Interviewer: The target is the aspartate carbamoyltransferase regulatory chain from a Lentisphaerota bacterium.

Its sequence is: MSPHNQHLLIPKIERGYVIDHIPAGYGAQVMALIGRRPELENAVVTLGLNYLSTRMGRKDMIKLQADALPSRLMQMLALVSPGITIKRIANFEVIEKVVIQVPELFDNLARCINPNCITNAEPHVPTRFKRLESGSRHFKCAHCERVCTLDELAKHLKA

The starting minibinder is: MKKKKVKLKLKIPPEQVKLSELRKAIEEDLGRKISRDEFGVLAELFANSVGKGVEFEYLEDENNQ

Structure prediction before any mutation:
């Protein structure tokens, strides 16, 4: 493979953020989350899709030229895939690195999977989920007590 | 069916985009303003088209004016 066939490789950015270690195929979902953030309206987004990764086999990567990364976006990324890495860039160098983790308790990030939950009948009632046990991928709805998996939450993200 | 098929053809470089320019290009093609939710859907479709040309189909609610 010649180097010029690598023109889809993402160039370095001077300042902003790299959302790295996105499971391959999830970059488009992350782009949807980015597009919904009014704070990022003037951001420049660079997409790197289906890259080889020694950690994951294949990954997606997104670079954001923006002054700040909204906290709601970071929370939703944790539900999409724990282990996504956020790198802060200044002067073309990584100056800070955080691996995203799902919190023990979170509000209003995902809809409840129980169609009879009050939060699905009353849109203004925020959802609330608590991890069952440390390290568990199971979460309990505070309203209806239905237990759901992280994968189910990721499929029902709110706007 | 409340949906209609709309084909979008954007004139923006495929792998790098300023979000405000992407929104503006989409609105020009559709001939109307779009919400943040709708932009999220369209940004996802744009990302899926990267490397395949910047043409894609969108199912628009027939009541959008």
């Amino acid at each position: 493979m010649s180097p010029h066939n690598q023109h889809l490789l993402i160039p370095k950015i001077e300042r902003g953020y790299v959302i790295d270690h996105i499971p391959a195929g999830y970059g488009a979902q992350v782009m949807a989350l980015i597009g919904r953030r009014p704070e990022l309206e003037n951001a420049v987004v660079t997409l790197g899709l289906n890259y080889l990764s020694t950690r994951m086999g294949r990954k997606d990567m997104i670079k954001l030229q923006a002054d700040a990364l909204p906290s709601r976006l970071m929370q939703m990324l944790a539900l999409v895939s724990p282990g996504i890495t956020i790198k802060r860039i200044a002067n073309f160098e990584v100056i800070e690195k955080v691996v995203i983790q799902v919190p023990e308790l979170f509000d209003n990030l995902a809809r409840c999977i129980n169609p009879n939950c009050i939060t699905n009948a009353e849109p203004h009632v925020p959802t609330r989920f608590k991890r069952l046990e440390s390290g568990s991928r199971h979460f309990k709805c505070a309203h209806c007590e239905r237990v759901c998996t992280l994968d189910e939450l990721a499929k029902h993200l709110k706007a | 069916m409340k949906k209609k098929k709309v084909k979008l053809k954007l004139k923006i470089p495929p792998e790098q985009v300023k979000l405000s320019e992407l929104r503006k290009a989409i609105e020009e093609d559709l001939g109307r303003k779009i919400s943040r939710d709708e932009f999220g859907v369209l940004a996802e479709l744009f990302a899926n088209s990267v490397g395949k040309g910047v043409e894609f189909e969108y199912l628009e609610d027939e009541n959008n004016q």

Designer: All structures, and all gains, losses or ties in binding, are computed rather than measured.

Interviewer: How does Q16V/E44D compare with the start?

Designer: Predicted affinity is far lower, and the binder has no reliable placement. In the starting design, its loop residue Gln16 rests against target Val44 and hydrogen-bonds to target Thr46, while Glu44, in its second helix, lies against target Ala28 and Ala32. Valine cannot make that side-chain hydrogen bond and aspartate has less reach, but either mutation could be responsible.

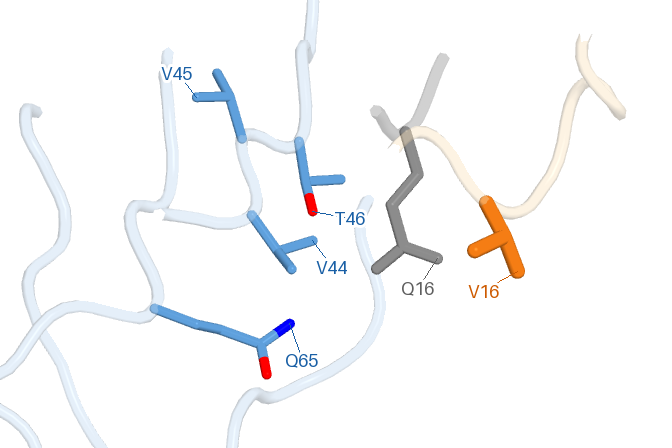
Q16V overlaid on the earlier pose near target Val44, Val45 and Thr46, with the old side chain gray, the new one orange and target residues blue. In every panel, a dashed line is a polar contact in that particular model; the description keeps to bonds found in a majority of the models.

Interviewer: What does D37N do?

Designer: It leaves predicted affinity essentially unchanged. Asp37, in the binder's second helix, forms a salt bridge with target Arg36, and asparagine replaces that with a hydrogen bond. A neutral polar partner apparently serves about as well as a charged one. The start remains the running best.

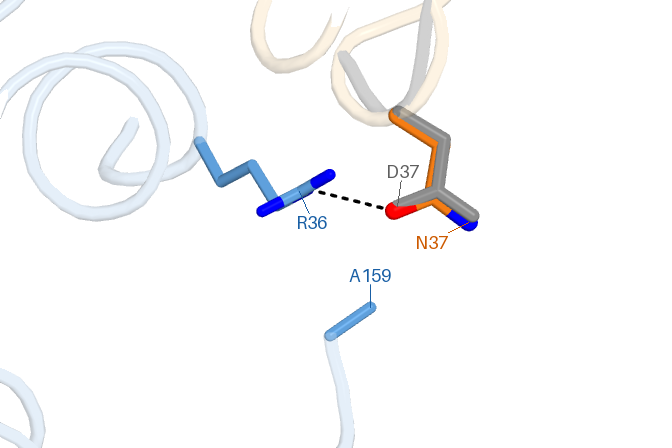
D37N with target Arg36 and Ala159.

Interviewer: And A43S/N48K, in that same helix?

Designer: Predicted affinity is higher, so this variant becomes the running best. Binder Ser43 keeps the contact that alanine makes with target Met31. Binder Asn48 only grazes target Ala28, whereas lysine settles against it. Lysine's long hydrocarbon stem may cover that small nonpolar residue better, though neither mutation is tested alone.

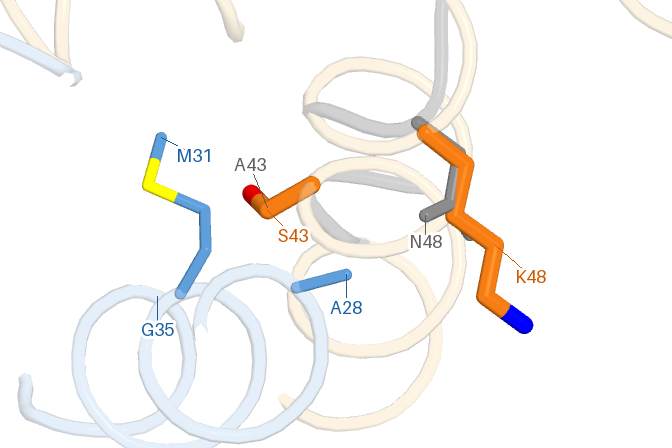
A43S/N48K with target Ala28, Met31 and Gly35.

Interviewer: What happens when E15L is added?

Designer: Predicted affinity drops. Binder Glu15 sits in a loop and makes a backbone-to-backbone hydrogen bond with Leu47, on a target strand. Leucine keeps the bond, but the pose shifts. A bond through the main chain evidently doesn't leave the side chain free to be anything.

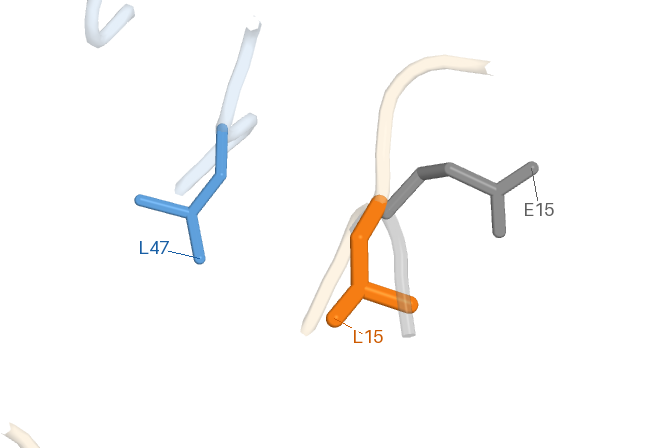
E15L with target Leu47.

Interviewer: How about L10I?

Designer: This variant's predicted affinity is lower than the running best's. Neither leucine nor isoleucine at this binder loop position touches the target consistently, so the contacts don't explain it. Isoleucine branches closer to the backbone and might alter the loop's shape.

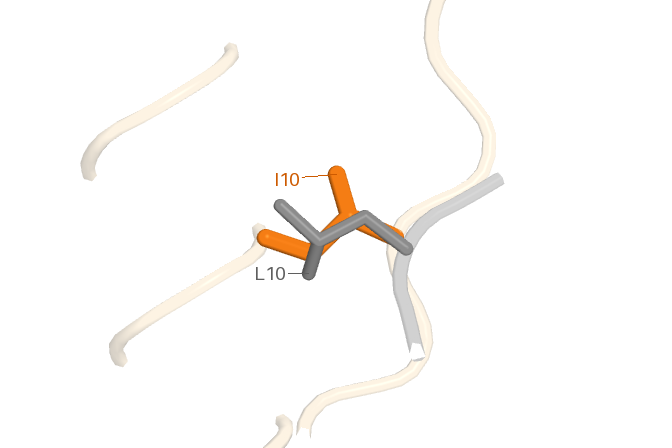
L10I, with no target residue near enough to be drawn.

Interviewer: What comes of A47Y?

Designer: A large fall in predicted affinity. Ala47, in the binder's second helix, fits against target Ala28 and Met31. Tyrosine keeps those neighbors, also reaches target Gly27, Leu47 and Leu49, and hydrogen-bonds to target Asp60. I infer that the ring is too bulky for a spot where the helices come close, and that the added contacts don't repay the disturbance.

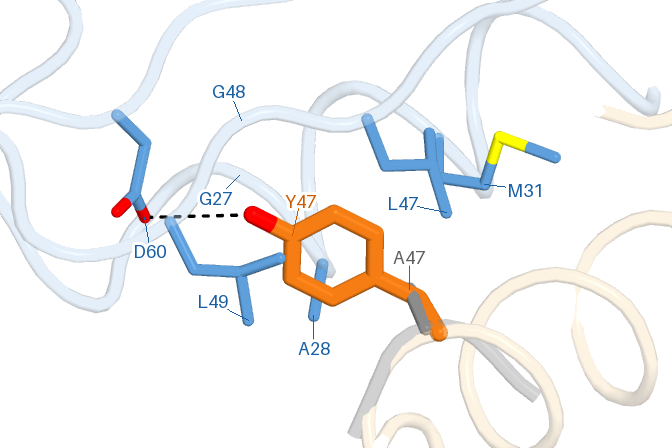
A47Y among target Gly27, Ala28, Met31, Leu47, Leu49 and Asp60.

Interviewer: And G40L?

Designer: Predicted affinity is much lower, with no dependable model of the complex. Gly40, in the binder's second helix, just brushes Ala32 and Arg36 on the target's helix. Having no side chain probably lets it approach that closely, while leucine would push the helices apart.

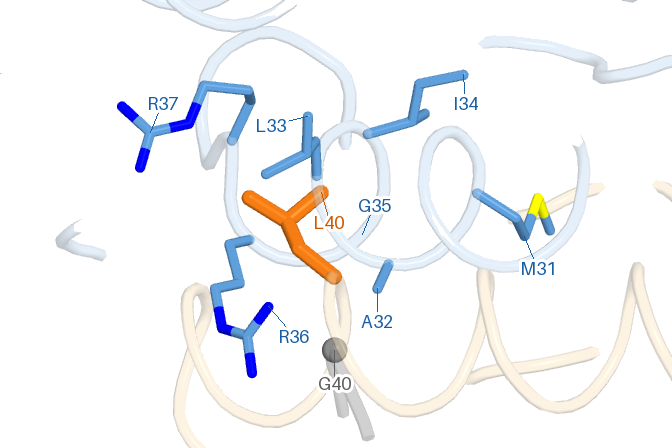
G40L overlaid on the earlier pose, beside target Met31, Ala32, Gly35 and Arg36.

Interviewer: What if L10I and E15L come together?

Designer: L10I/E15L gives lower predicted affinity, as each mutation does alone. Binder Ile10 still has no lasting target contact, and Leu15 retains the backbone bond to target Leu47. Binder Lys11 gains a hydrogen bond to the backbone of target Leu49, and binder Pro14 now meets target Ile10 and Pro11. Those additions don't rescue the pair, so the running best still carries only A43S/N48K.

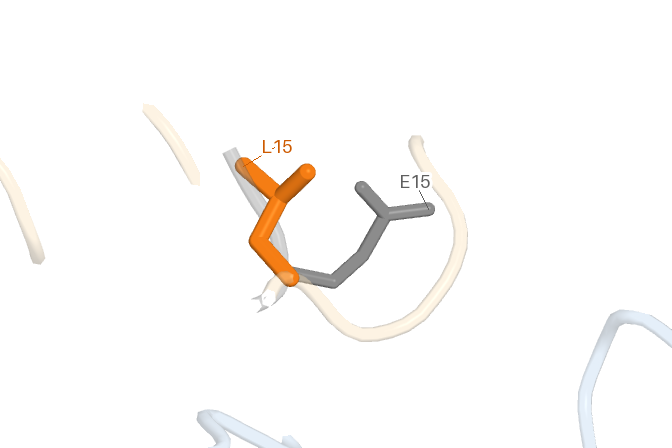
E15L in the L10I/E15L variant, with no target residue near enough to be drawn.

Interviewer: How does R36N fare?

Designer: Predicted affinity stays about level. In the running best, Arg36 of the binder's second helix leans on Pro38 in a target loop. Asparagine lies against the target's own Arg36 instead. One contact seems to substitute for the other, and the binder keeps its arginine.

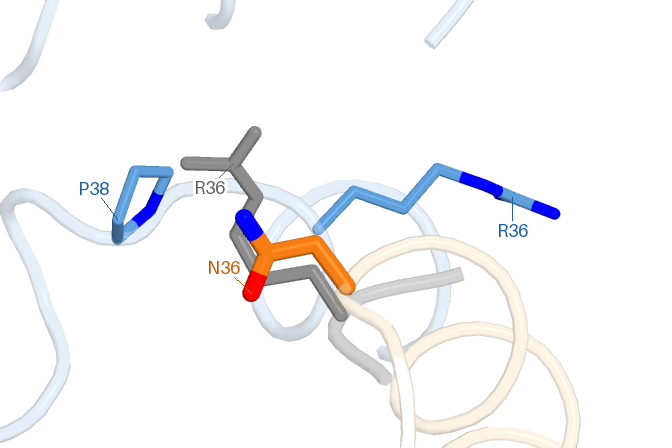
Binder R36N with target Arg36 and Pro38.

Interviewer: What about V50I?

Designer: It lowers predicted affinity. Val50, in the loop after the binder's second helix, touches target Leu49, and isoleucine touches both Leu49 and Leu47. Extra nonpolar contact with leucines would ordinarily be welcome, so the contacts don't account for the loss. The added carbon may be crowding the fit.

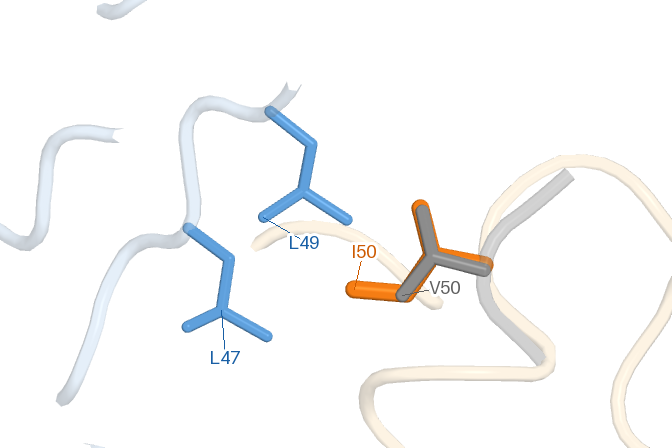
V50I with target Leu47 and Leu49.

Interviewer: And D29Q?

Designer: Predicted affinity is higher, and D29Q joins A43S/N48K in the running best. Position 29 is in the binder's first helix, where neither residue makes a persistent target contact, so the interface offers no direct explanation. Glutamine generally suits a helix better than aspartate and also removes a negative charge, either of which might help indirectly.

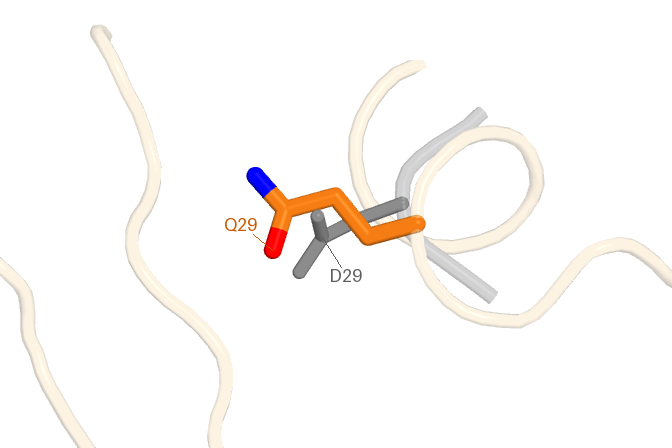
D29Q, with no target residue near enough to be drawn.

Interviewer: Where does K18R/R36H land?

Designer: About even in predicted affinity, so it isn't carried forward. The binder's loop residue Lys18 lies against target Asn42 and Val44; arginine keeps Val44 and hydrogen-bonds to the Asn42 backbone. Binder Arg36 by now has a salt bridge to target Glu41. Histidine gives that up, keeps target Pro38 and adds target Arg36. Elsewhere, binder Gln16 gains a hydrogen bond to target Thr46, while binder Asp37 loses its salt bridge to target Arg36. These exchanges may roughly cancel.

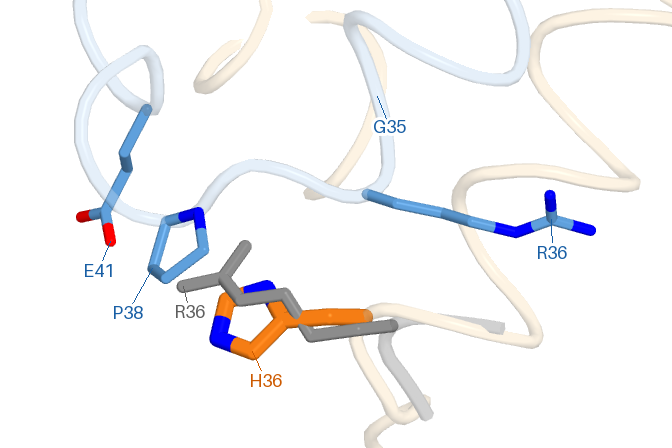
Binder R36H with target Gly35, Arg36, Pro38 and Glu41.

Interviewer: What does Q16S do?

Designer: There is no real change in predicted affinity. In the running best, binder Gln16 rests against target Val44. Serine trades that for a hydrogen bond to target Thr46, and binder Leu19 picks up contact with target Glu41. A small polar residue appears acceptable beside this strand, but glutamine stays.

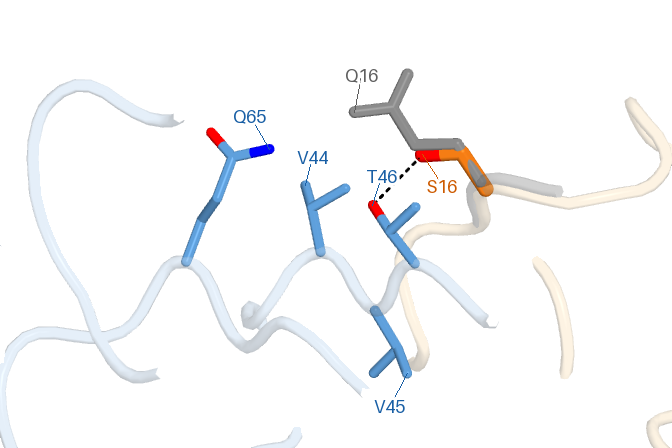
Q16S with target Val44, Val45 and Thr46.

Interviewer: And R36K/F39W?

Designer: Predicted affinity falls sharply, and the binder's position becomes uncertain. Before the mutations, binder Arg36 contacts target Pro38 and pairs with target Glu41, while binder Phe39 lies over Gly35 of the target's helix. Glycine leaves a shallow surface that can seat a ring, and tryptophan may be too large for it. The other variants at position 36 are tolerated, which casts suspicion on F39W without isolating it.

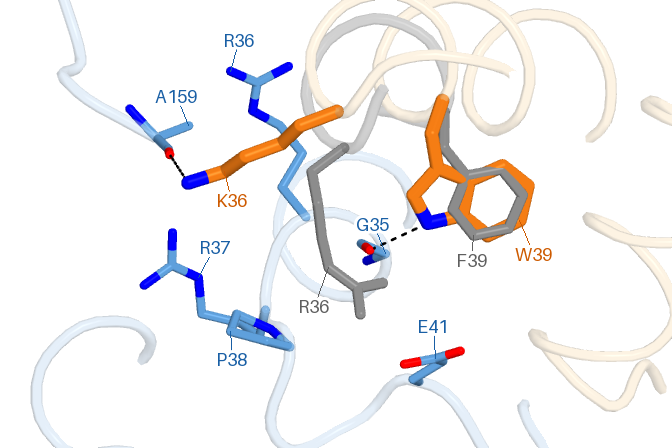
R36K/F39W with target Gly35, Arg36, Pro38 and Glu41.

Interviewer: How does Q16N turn out?

Designer: It raises predicted affinity and becomes the running best. Binder Asn16 only skims target Val44 and Val45, yet the loop's contacts rearrange. Binder Pro14 now nestles against target Leu47 and takes over the backbone bond from binder Glu15, which instead makes a backbone hydrogen bond with target Thr46. Binder Lys18 loses target Asn42, and binder Ser20 no longer presses against target Glu41. The gain plausibly comes from how the loop lies along the strand. Shortening alone doesn't explain it, since serine gives no predicted gain.

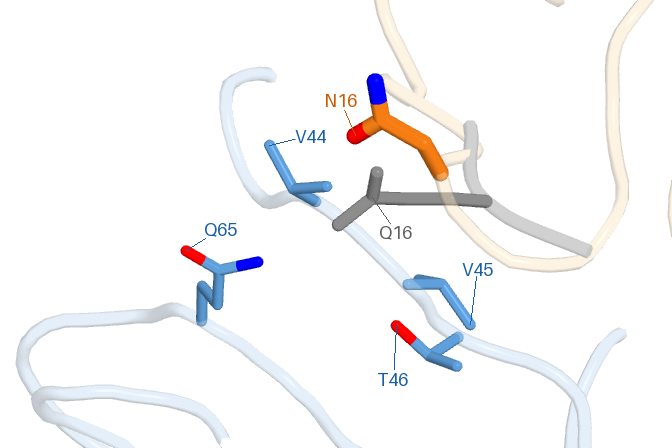
Q16N with target Val44, Val45 and Thr46.

Interviewer: What does E15L do in this background?

Designer: Predicted affinity is far lower, and no trustworthy pose emerges. The binder's Glu15 here makes that backbone hydrogen bond with target Thr46. Leucine fares poorly in every background tried, which suggests that the loop needs a polar or charged side chain at this position to sit well.

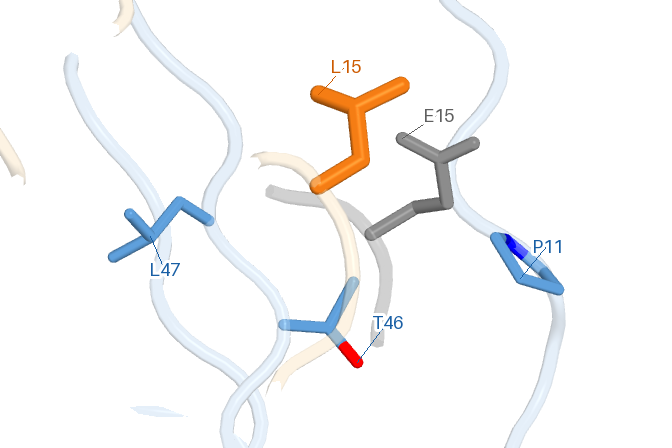
E15L with target Pro11, Thr46 and Leu47.

Interviewer: Which design is best overall?

Designer: The one carrying Q16N/D29Q/A43S/N48K. Its predicted affinity is far higher than the start's, and its interface is modelled with confidence.

Its sequence is: MKKKKVKLKLKIPPENVKLSELRKAIEEQLGRKISRDEFGVLSELFAKSVGKGVEFEYLEDENNQ

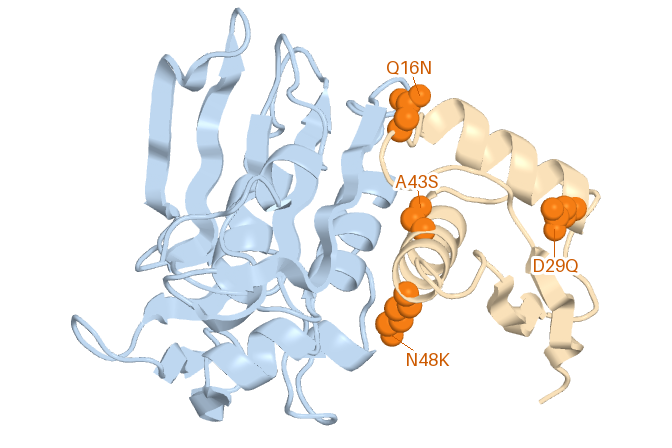
The whole final complex, with the target pale blue, the binder pale orange and the side chains that differ from the start as orange spheres.

Interviewer: So what does this target want from a binder?

Designer: The predictions favor a chain that follows the target's strand and the loop before it through backbone hydrogen bonds: binder Pro14 to target Leu47, Glu15 to Thr46, Val17 to Val45, Leu19 to Ala43 and Ser20 to Glu41. Nonpolar side chains reinforce this, with binder Pro14 against target Leu47, Val17 against Val45, and Leu19 against Leu40 and Val45. Glutamate is preferred to leucine at binder position 15, and asparagine does best of those tried at 16.

They also favor a helix fitted closely to the target's helix, with small residues at binder positions 40, 43 and 47 and Phe39 over target Gly35. The longer stems of binder Glu44 and Lys48 cover target Ala28, while binder Phe46 and Val50 meet target Leu47 and Leu49. Binder positions 36 and 37 accept some other polar residues, and their salt bridges seem dispensable. Away from the interface, glutamine is favored at binder position 29 and leucine at 10.

The main thing to avoid is added bulk at binder positions 40, 47 and 50, and possibly 39. On this target, a side chain that touches more residues can still lower predicted affinity.